The target was a cadherin domain-containing protein from a marine sediment metagenome, and the sequence used may represent just one of its domains.

Target sequence: MQDVIYKDPEAKLNYPVDFTDILDDADSTLTGEAAVATKTDGTSDASVIDTLSKSGLVLTVPLKGGADGEDYVIIIKATGNSSGLIGVVSLEMRVRVEEIGNF

Starting nanobody: QVQLQESGGGLVQAGGSLRLSCAASGNTSSINSMGWYRQAPGKERELVAGIFSFGVTYYADSVKGRFTISRDNAKNTVYLQMNSLKPEDTAVYYCAVDIRISSSLLRLKRYWGQGTQVTVSS

In silico complex, binder last:
Amino acid sequence: MQDVIYKDPEAKLNYPVDFTDILDDADSTLTGEAAVATKTDGTSDASVIDTLSKSGLVLTVPLKGGADGEDYVIIIKATGNSSGLIGVVSLEMRVRVEEIGNF
Amino acid sequence: QVQLQESGGGLVQAGGSLRLSCAASGNTSSINSMGWYRQAPGKERELVAGIFSFGVTYYADSVKGRFTISRDNAKNTVYLQMNSLKPEDTAVYYCAVDIRISSSLLRLKRYWGQGTQVTVSS
């Protein structure tokens, strides 16, 4: 039903979100872009999201940190610059320490 | 490849309530989210409410505290309970679903219902 990624707490991932097929053909860039992270207990945690960047209709969401064993729902919003149409999408981030193998 | 069927619109007095329903059928296995949008004559279509993973919801500021979105996953159906309706809520209300179309990045395609008219008279 939703997209899921796994991330080590020490990893930083630049996750691309493409709004092209949600917005209007007249749109060329995004405005009002925002992302919020919510834990499964309903509390927010802004520390797992770094500064957003964009190119055309693609929003890059930098994901960082997080606590081992914690699951985050990332809600990502942006607006088409011509249409004013709002796209809202979701991503689940599961933070898990990855074990490094011997040698 | 997804079909959406809305119902529940109509004429209501200000302060009244309506409940909209939208049932999704067809290729529903990749639905990321479901939501409601509205469009008044001469205005842009705007997001009203959306529902996401774990029942996480989003509401436009203009409807917070008055509207409630919910979902029945077994029926692939989303509902919008609209209370304390105002004339400003008059619009065609559209159901939308966002379906994942790429395995390598978060790229979704939006499918729209036909719309249902909500008219709030003073």

The site combined the target's N-terminal residues Met1 to Asp3, a strand from Tyr15 to Asp18, a helical stretch from Thr20 to Ile22, and a largely hydrophobic strand from Gly84 to Ser90. Numbering is sequential along each chain, without an antibody scheme. All structures were computed, and every verdict on binding is a prediction from a modelled interface rather than a measurement. Each design introduced swaps into the template, meaning the best nanobody so far, and was compared with it.

## Design 1

F54L/R107Y/L108Q was predicted to weaken binding and was set aside. In the template, Phe54 of CDR2 lay against target Val73 and Glu92. In CDR3, Arg107 formed salt bridges with target Asp18 and Asp21, while Leu108 met target Ile22 and Val89. The variant could not be placed reliably, and lost charge pairing was only one possible cause.

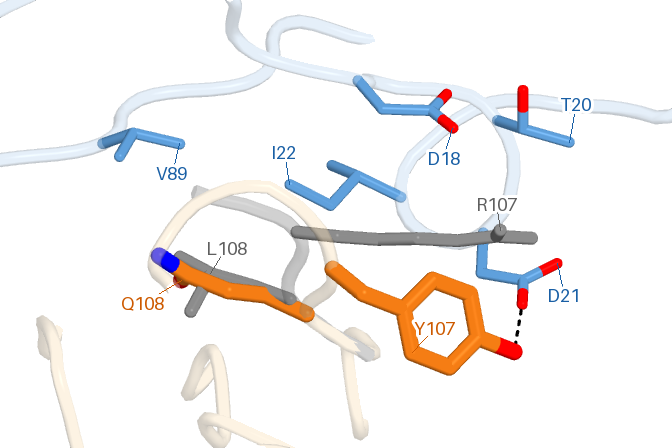
L108Q and R107Y near target Asp18, Asp21, Ile22 and Val89, with old side chains gray, new ones orange and target residues blue. The close-ups each come from a single predicted structure, whose polar contacts are dashed; some don't hold up in repeat predictions, and the text doesn't count them.

## Design 2

For I31N/F54T/R110W, the predicted effect was negative, and the template stayed. Ile31 of CDR1 had only grazed target Met1, but Arg110 of CDR3 had touched target Ile22 and hydrogen-bonded to the backbone of target Asp21 and Ile86. Phe54 also lost its ring. No dependable pose emerged to separate these effects.

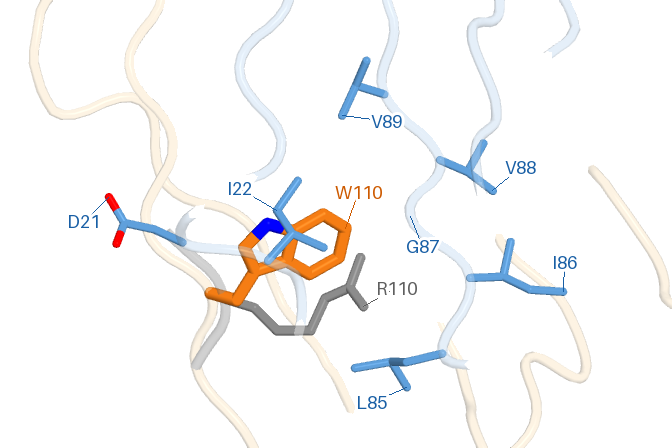
R110W, overlaid on the template's pose, beside target Asp21, Ile22 and Ile86.

## Design 3

S104P was predicted to be damaging and was dropped. Ser104 in CDR3 had no lasting contact with the target, yet the variant's placement became uncertain. Proline restricts the backbone, so it may have distorted the loop just ahead of the contacting residues.

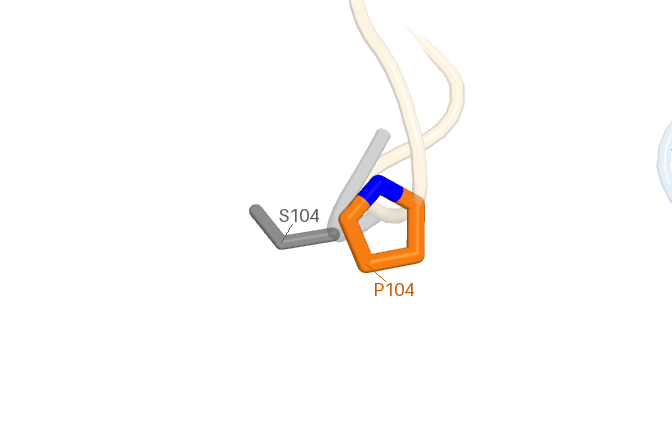
S104P, with no target residue near enough to be drawn.

## Design 4

S53V/F54N/R107K was predicted to be tolerated, with no clear gain, so the template remained. Lys107 preserved the salt bridges to target Asp18 and Asp21, suggesting that either positive side chain could serve. Val53 still touched target Gln2, and Asn54 met it too, giving up target Val73 and Glu92. The binder's Phe52 and Tyr58 picked up target Val89 and Val88, respectively, while its Asn32 lost a hydrogen bond to the target's Ser90 backbone.

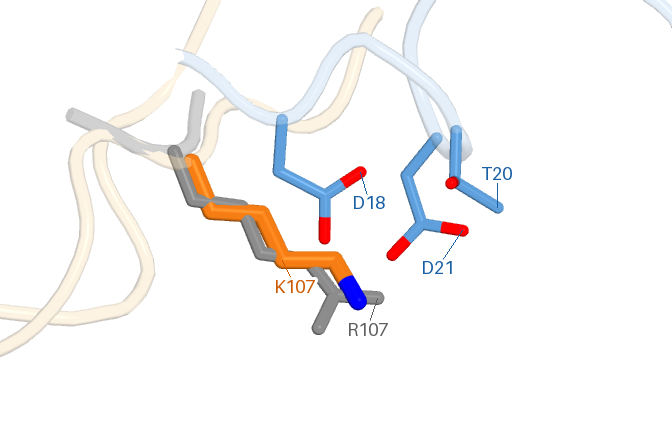
R107K beside target Asp18, Thr20 and Asp21.

## Design 5

N32D/F54L/R107Y was expected to reduce affinity and was not kept. Asn32 in CDR1 had hydrogen-bonded to target Ser90, and aspartate lacks its amide donor. Tyrosine again removed the positive charge facing target Asp18 and Asp21, and leucine replaced the Phe54 ring. Without a trustworthy pose, the cause remained open.

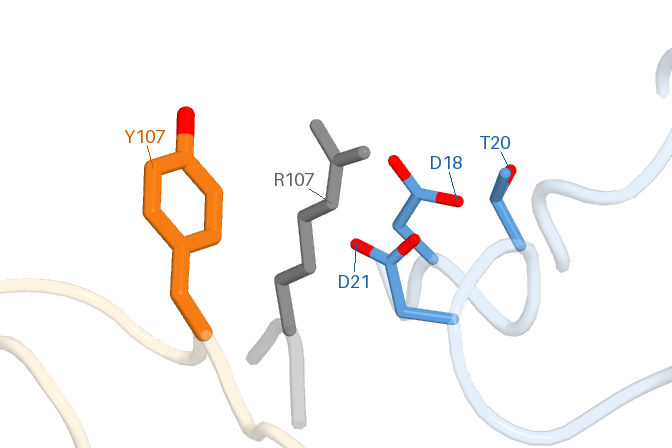
R107Y, overlaid on the template's pose, near target Asp18, Thr20 and Asp21.

## Design 6

I31M/I101G/L105I left predicted binding about unchanged and was not adopted. Met31 brushed target Met1 much as isoleucine had. In CDR3, Gly101 gave up a faint contact with target Asp21, and Ile105 settled against target Pro16, which leucine had only skimmed. These peripheral changes may have been minor or may have cancelled out.

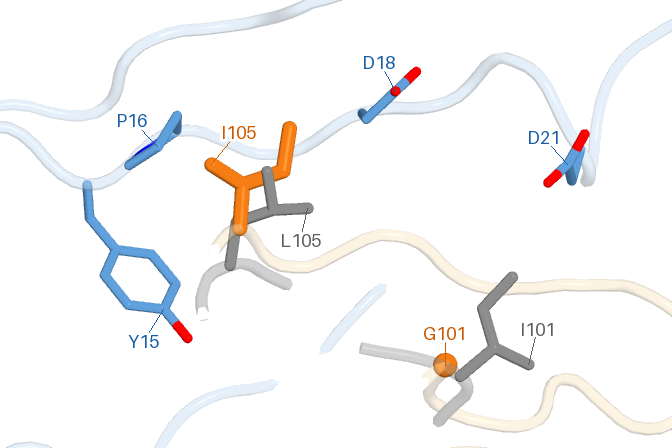
L105I and I101G near target Tyr15, Pro16, Asp18 and Asp21.

## Design 7

S30G/I31V/S102P was predicted to strengthen binding and became the template. Gly30 came within slight reach of target Met1, Val31 kept a similarly light touch, and Pro102 in CDR3, like serine, made no persistent contact. The larger changes lay in CDR2: Phe52 gained target Val89, Tyr58 gained target Val88, and Phe54 traded target Glu92 for Ser90. Altered loop shapes may have seated the binder better, though no single swap could be credited.

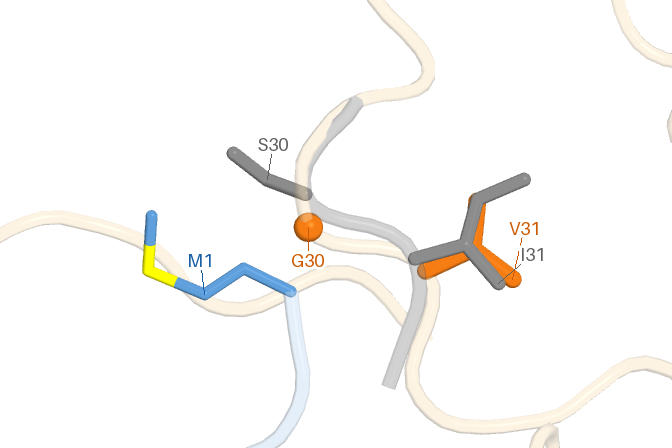
I31V and S30G near target Met1.

## Design 8

L108E brought a predicted gain and was carried forward. Glu108 rested against target Ile22 and Val89, just as leucine had. Glutamate's methylene groups can lie along a hydrophobic surface, but the unchanged contacts did not explain the improvement.

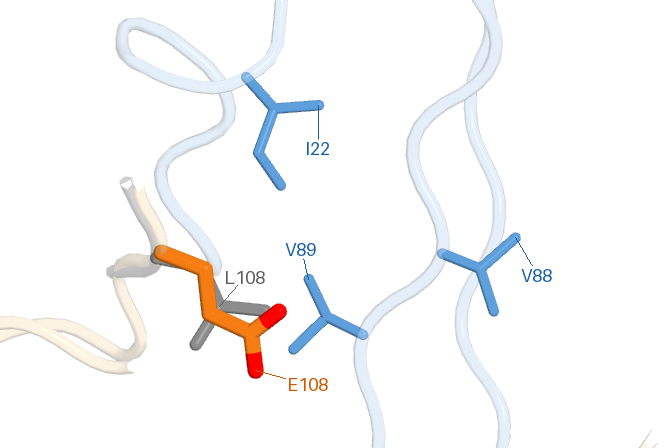
L108E beside target Ile22, Val88 and Val89.

## Design 9

S29Y/D98N/L105F produced a large predicted loss and was discarded. Tyr29 in CDR1 lost serine's slight contact with target Met1. In CDR3, Asn98 gained a hydrogen bond to the target's Val88 backbone, and Phe105 kept leucine's contacts with target Pro16, Asp18 and Val58. However, the pose shifted and the binder's Phe54 left target Ser90. The new hydrogen bond apparently could not offset the rearrangement.

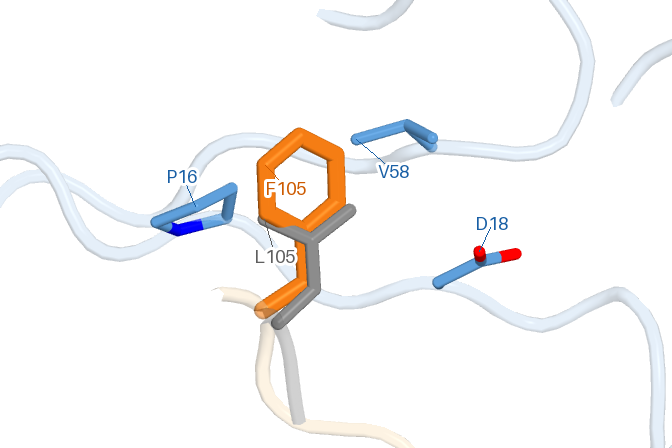
L105F against target Pro16, Asp18 and Val58.

## Design 10

S29I/E108I/R110F was predicted to be severely damaging, and the template stood. Ser29 had been marginal, whereas Glu108 and Arg110 had both met target Ile22. Phenylalanine cannot donate a side-chain hydrogen bond to the target's Ile86 backbone, a plausible cost, but the model settled on no credible arrangement.

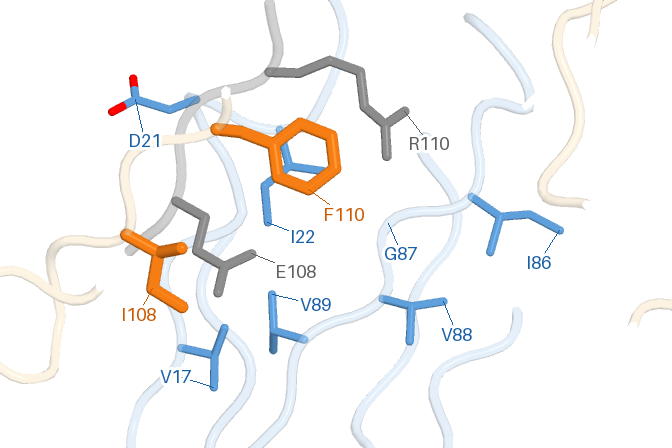
R110F and E108I near target Asp21, Ile22, Ile86 and Val89.

## Design 11

N32Y was expected to reduce affinity sharply and was not retained. In this template Asn32 no longer held a regular contact with the target, and the variant could not be positioned reliably. The larger ring may have been hard to accommodate in these particular surroundings.

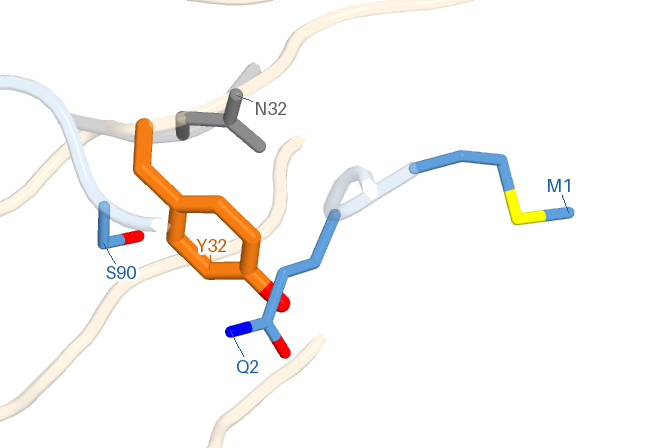
N32Y near target Met1, Gln2 and Ser90.

## Design 12

The predicted effect of R100L/L106M/R110K was strongly negative, so the template was kept. In CDR3, Arg100 had formed a salt bridge with target Asp3, which leucine cannot do. Leu106 had nestled among target Asp3, Tyr15, Val17 and Val89, its backbone hydrogen-bonded to that of target Pro16 and Asp18. Lys110 kept arginine's charge but not its geometry. With the pose unresolved, any of these could have mattered.

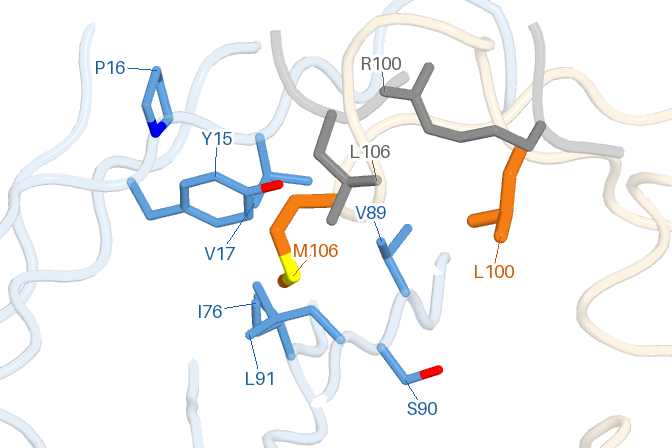
L106M and R100L, overlaid on the template's pose, near target Tyr15, Pro16, Val17 and Val89.

## Design 13

G30K/L106F/R110L was predicted to weaken binding greatly and was abandoned. Lysine replaced the flexible glycine near target Met1, phenylalanine added bulk beside target Tyr15 and Val17, and leucine removed the polar group that had probably reached the target's Ile86 backbone. No convincing complex was modelled, so these explanations stayed tentative.

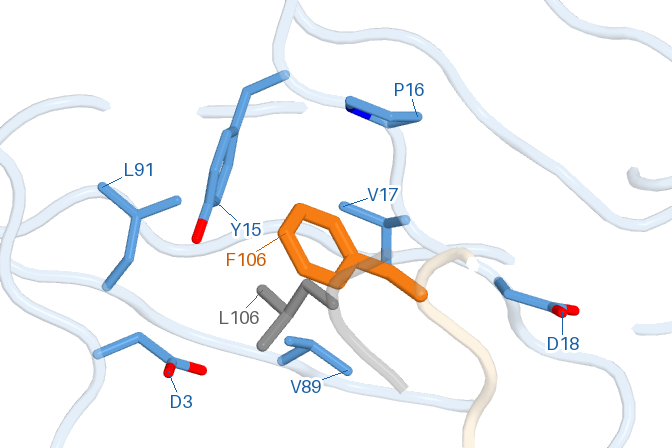
L106F, overlaid on the template's pose, among target Asp3, Tyr15, Val17 and Val89.

## Design 14

V31I/N32Y/E108L was predicted to be advantageous and became the template. Unlike asparagine, Tyr32 leaned on target Val89 and hydrogen-bonded to the target's Ser90 backbone. Ile31, like valine, stayed clear of the target, and Leu108 kept target Ile22 but released Val89. The binder's Phe54 moved from target Val73 to Met1, and its Leu106 lost the backbone bond to target Pro16.

N32Y alone had brought a large predicted loss, so its effect depended on one or both of the other swaps. Perhaps restoring Ile31 or Leu108 let the ring reach target Val89.

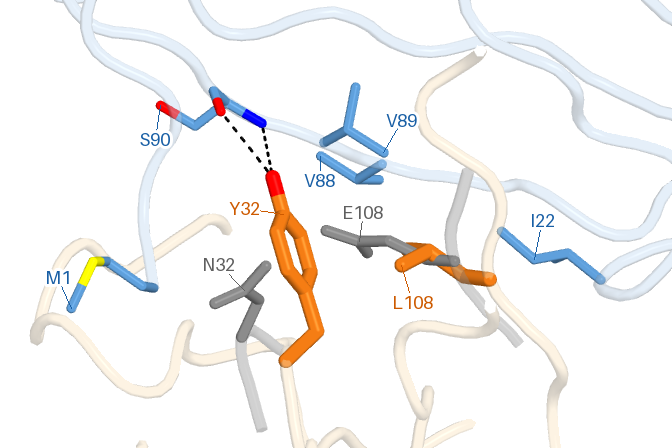
E108L and N32Y near target Ile22, Val89 and Ser90.

## Design 15

R110W gave a steep predicted loss and was rejected. Arg110 had bridged target Asp21, Ile22 and Ile86, and tryptophan left no reliable pose. This lone swap implicated the side chain directly: a rigid indole probably could not reproduce arginine's reach and hydrogen bonding.

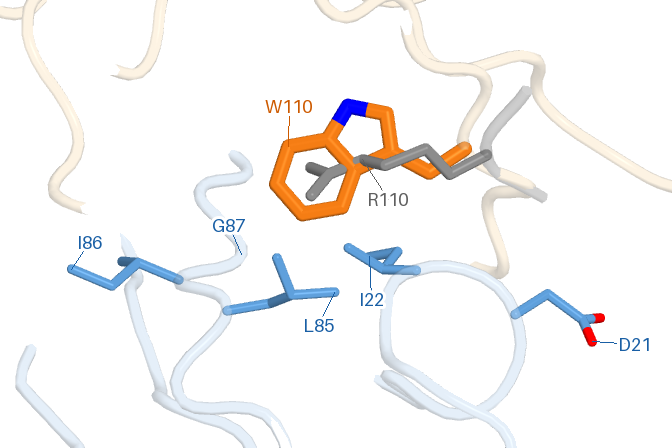
R110W beside target Asp21, Ile22, Leu85 and Ile86.

## Design 16

F52Y/R100K/L105Y was expected to reduce affinity substantially, and the template held. Tyr52 kept target Val88 but lost Val89 and Ser90. Lys100 retained arginine's hydrogen bond to the target's Met1 backbone but not the salt bridge to target Asp3. Tyr105 kept target Pro16 and Asp18 but lost Val58. The binder's Phe54 also left target Met1 and Gln2, and its Arg110 lost the bond to target Ile86. Chemically conservative swaps at positions 52 and 100 were thus part of a broad loosening.

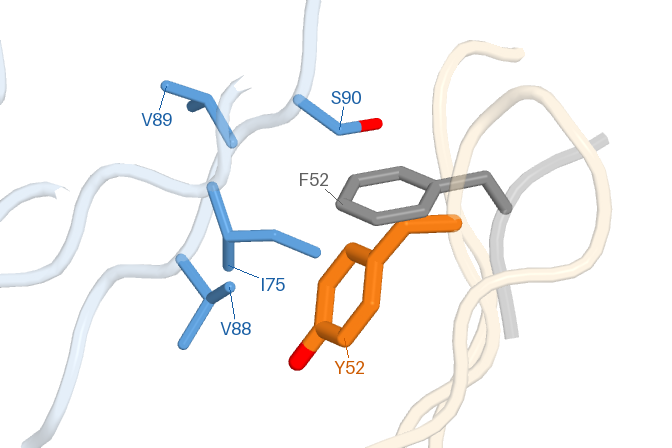
F52Y near target Ile75, Val88, Val89 and Ser90.

## Design 17

S53T/R100H/L108K was predicted to be highly damaging and was not taken forward. Ser53 had only brushed target Met1. Histidine, shorter and mostly neutral, was unlikely to replace Arg100 at target Asp3, and lysine put a positive charge where Leu108 had met target Ile22. The pose was too uncertain to apportion the loss.

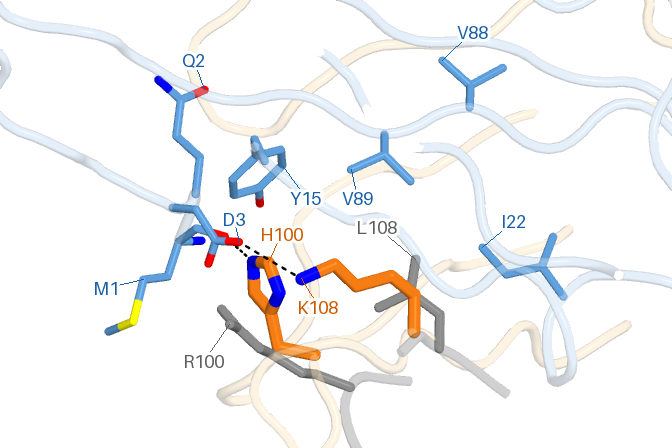
L108K and R100H near target Met1, Asp3, Ile22 and Val89.

## What the predictions favored

Design 14 was the best overall, with a confidently modelled interface and far stronger predicted binding than the start. Its net changes were S30G/N32Y/S102P.

Final nanobody: QVQLQESGGGLVQAGGSLRLSCAASGNTSGIYSMGWYRQAPGKERELVAGIFSFGVTYYADSVKGRFTISRDNAKNTVYLQMNSLKPEDTAVYYCAVDIRIPSSLLRLKRYWGQGTQVTVSS

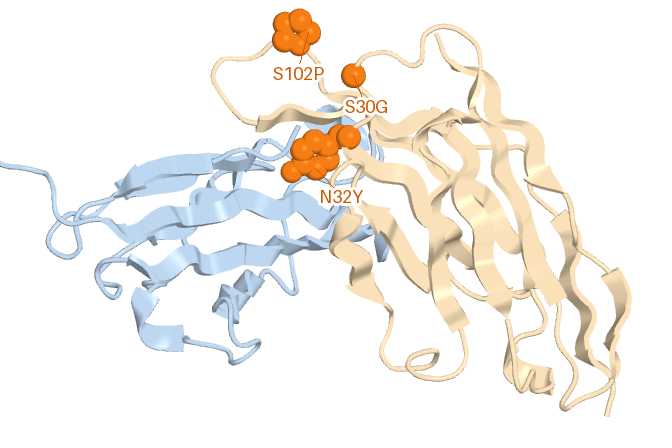
The final complex, with the target pale blue, the binder pale orange and side chains differing from the start as orange spheres.

The predictions favored a CDR3 that answered the target's acidic residues with positive charge: Arg100 for target Asp3, and arginine or lysine at 107 for target Asp18 and Asp21. They also favored Arg110 between target Asp21 and Ile86, and Leu106 against target Tyr15, Val17 and Val89. Every design replacing Arg100, Leu106 or Arg110 fared worse, although only R110W was tested alone. Position 108 accepted leucine or glutamate beside target Ile22, depending on context.

Along the target's strand from Leu85 to Ser90, the favored surface was largely aromatic: Tyr32, Phe52, Phe54 and Tyr58, backed by framework Tyr37, Leu47 and Trp112. Gly30 and Pro102 were favored as part of a set, and Tyr32 only with Ile31 and Leu108 present. The predictions argued against proline at 104 and tryptophan at 110 and, less directly, against aromatic rings at 105 or the loss of positive charge facing the target's aspartates.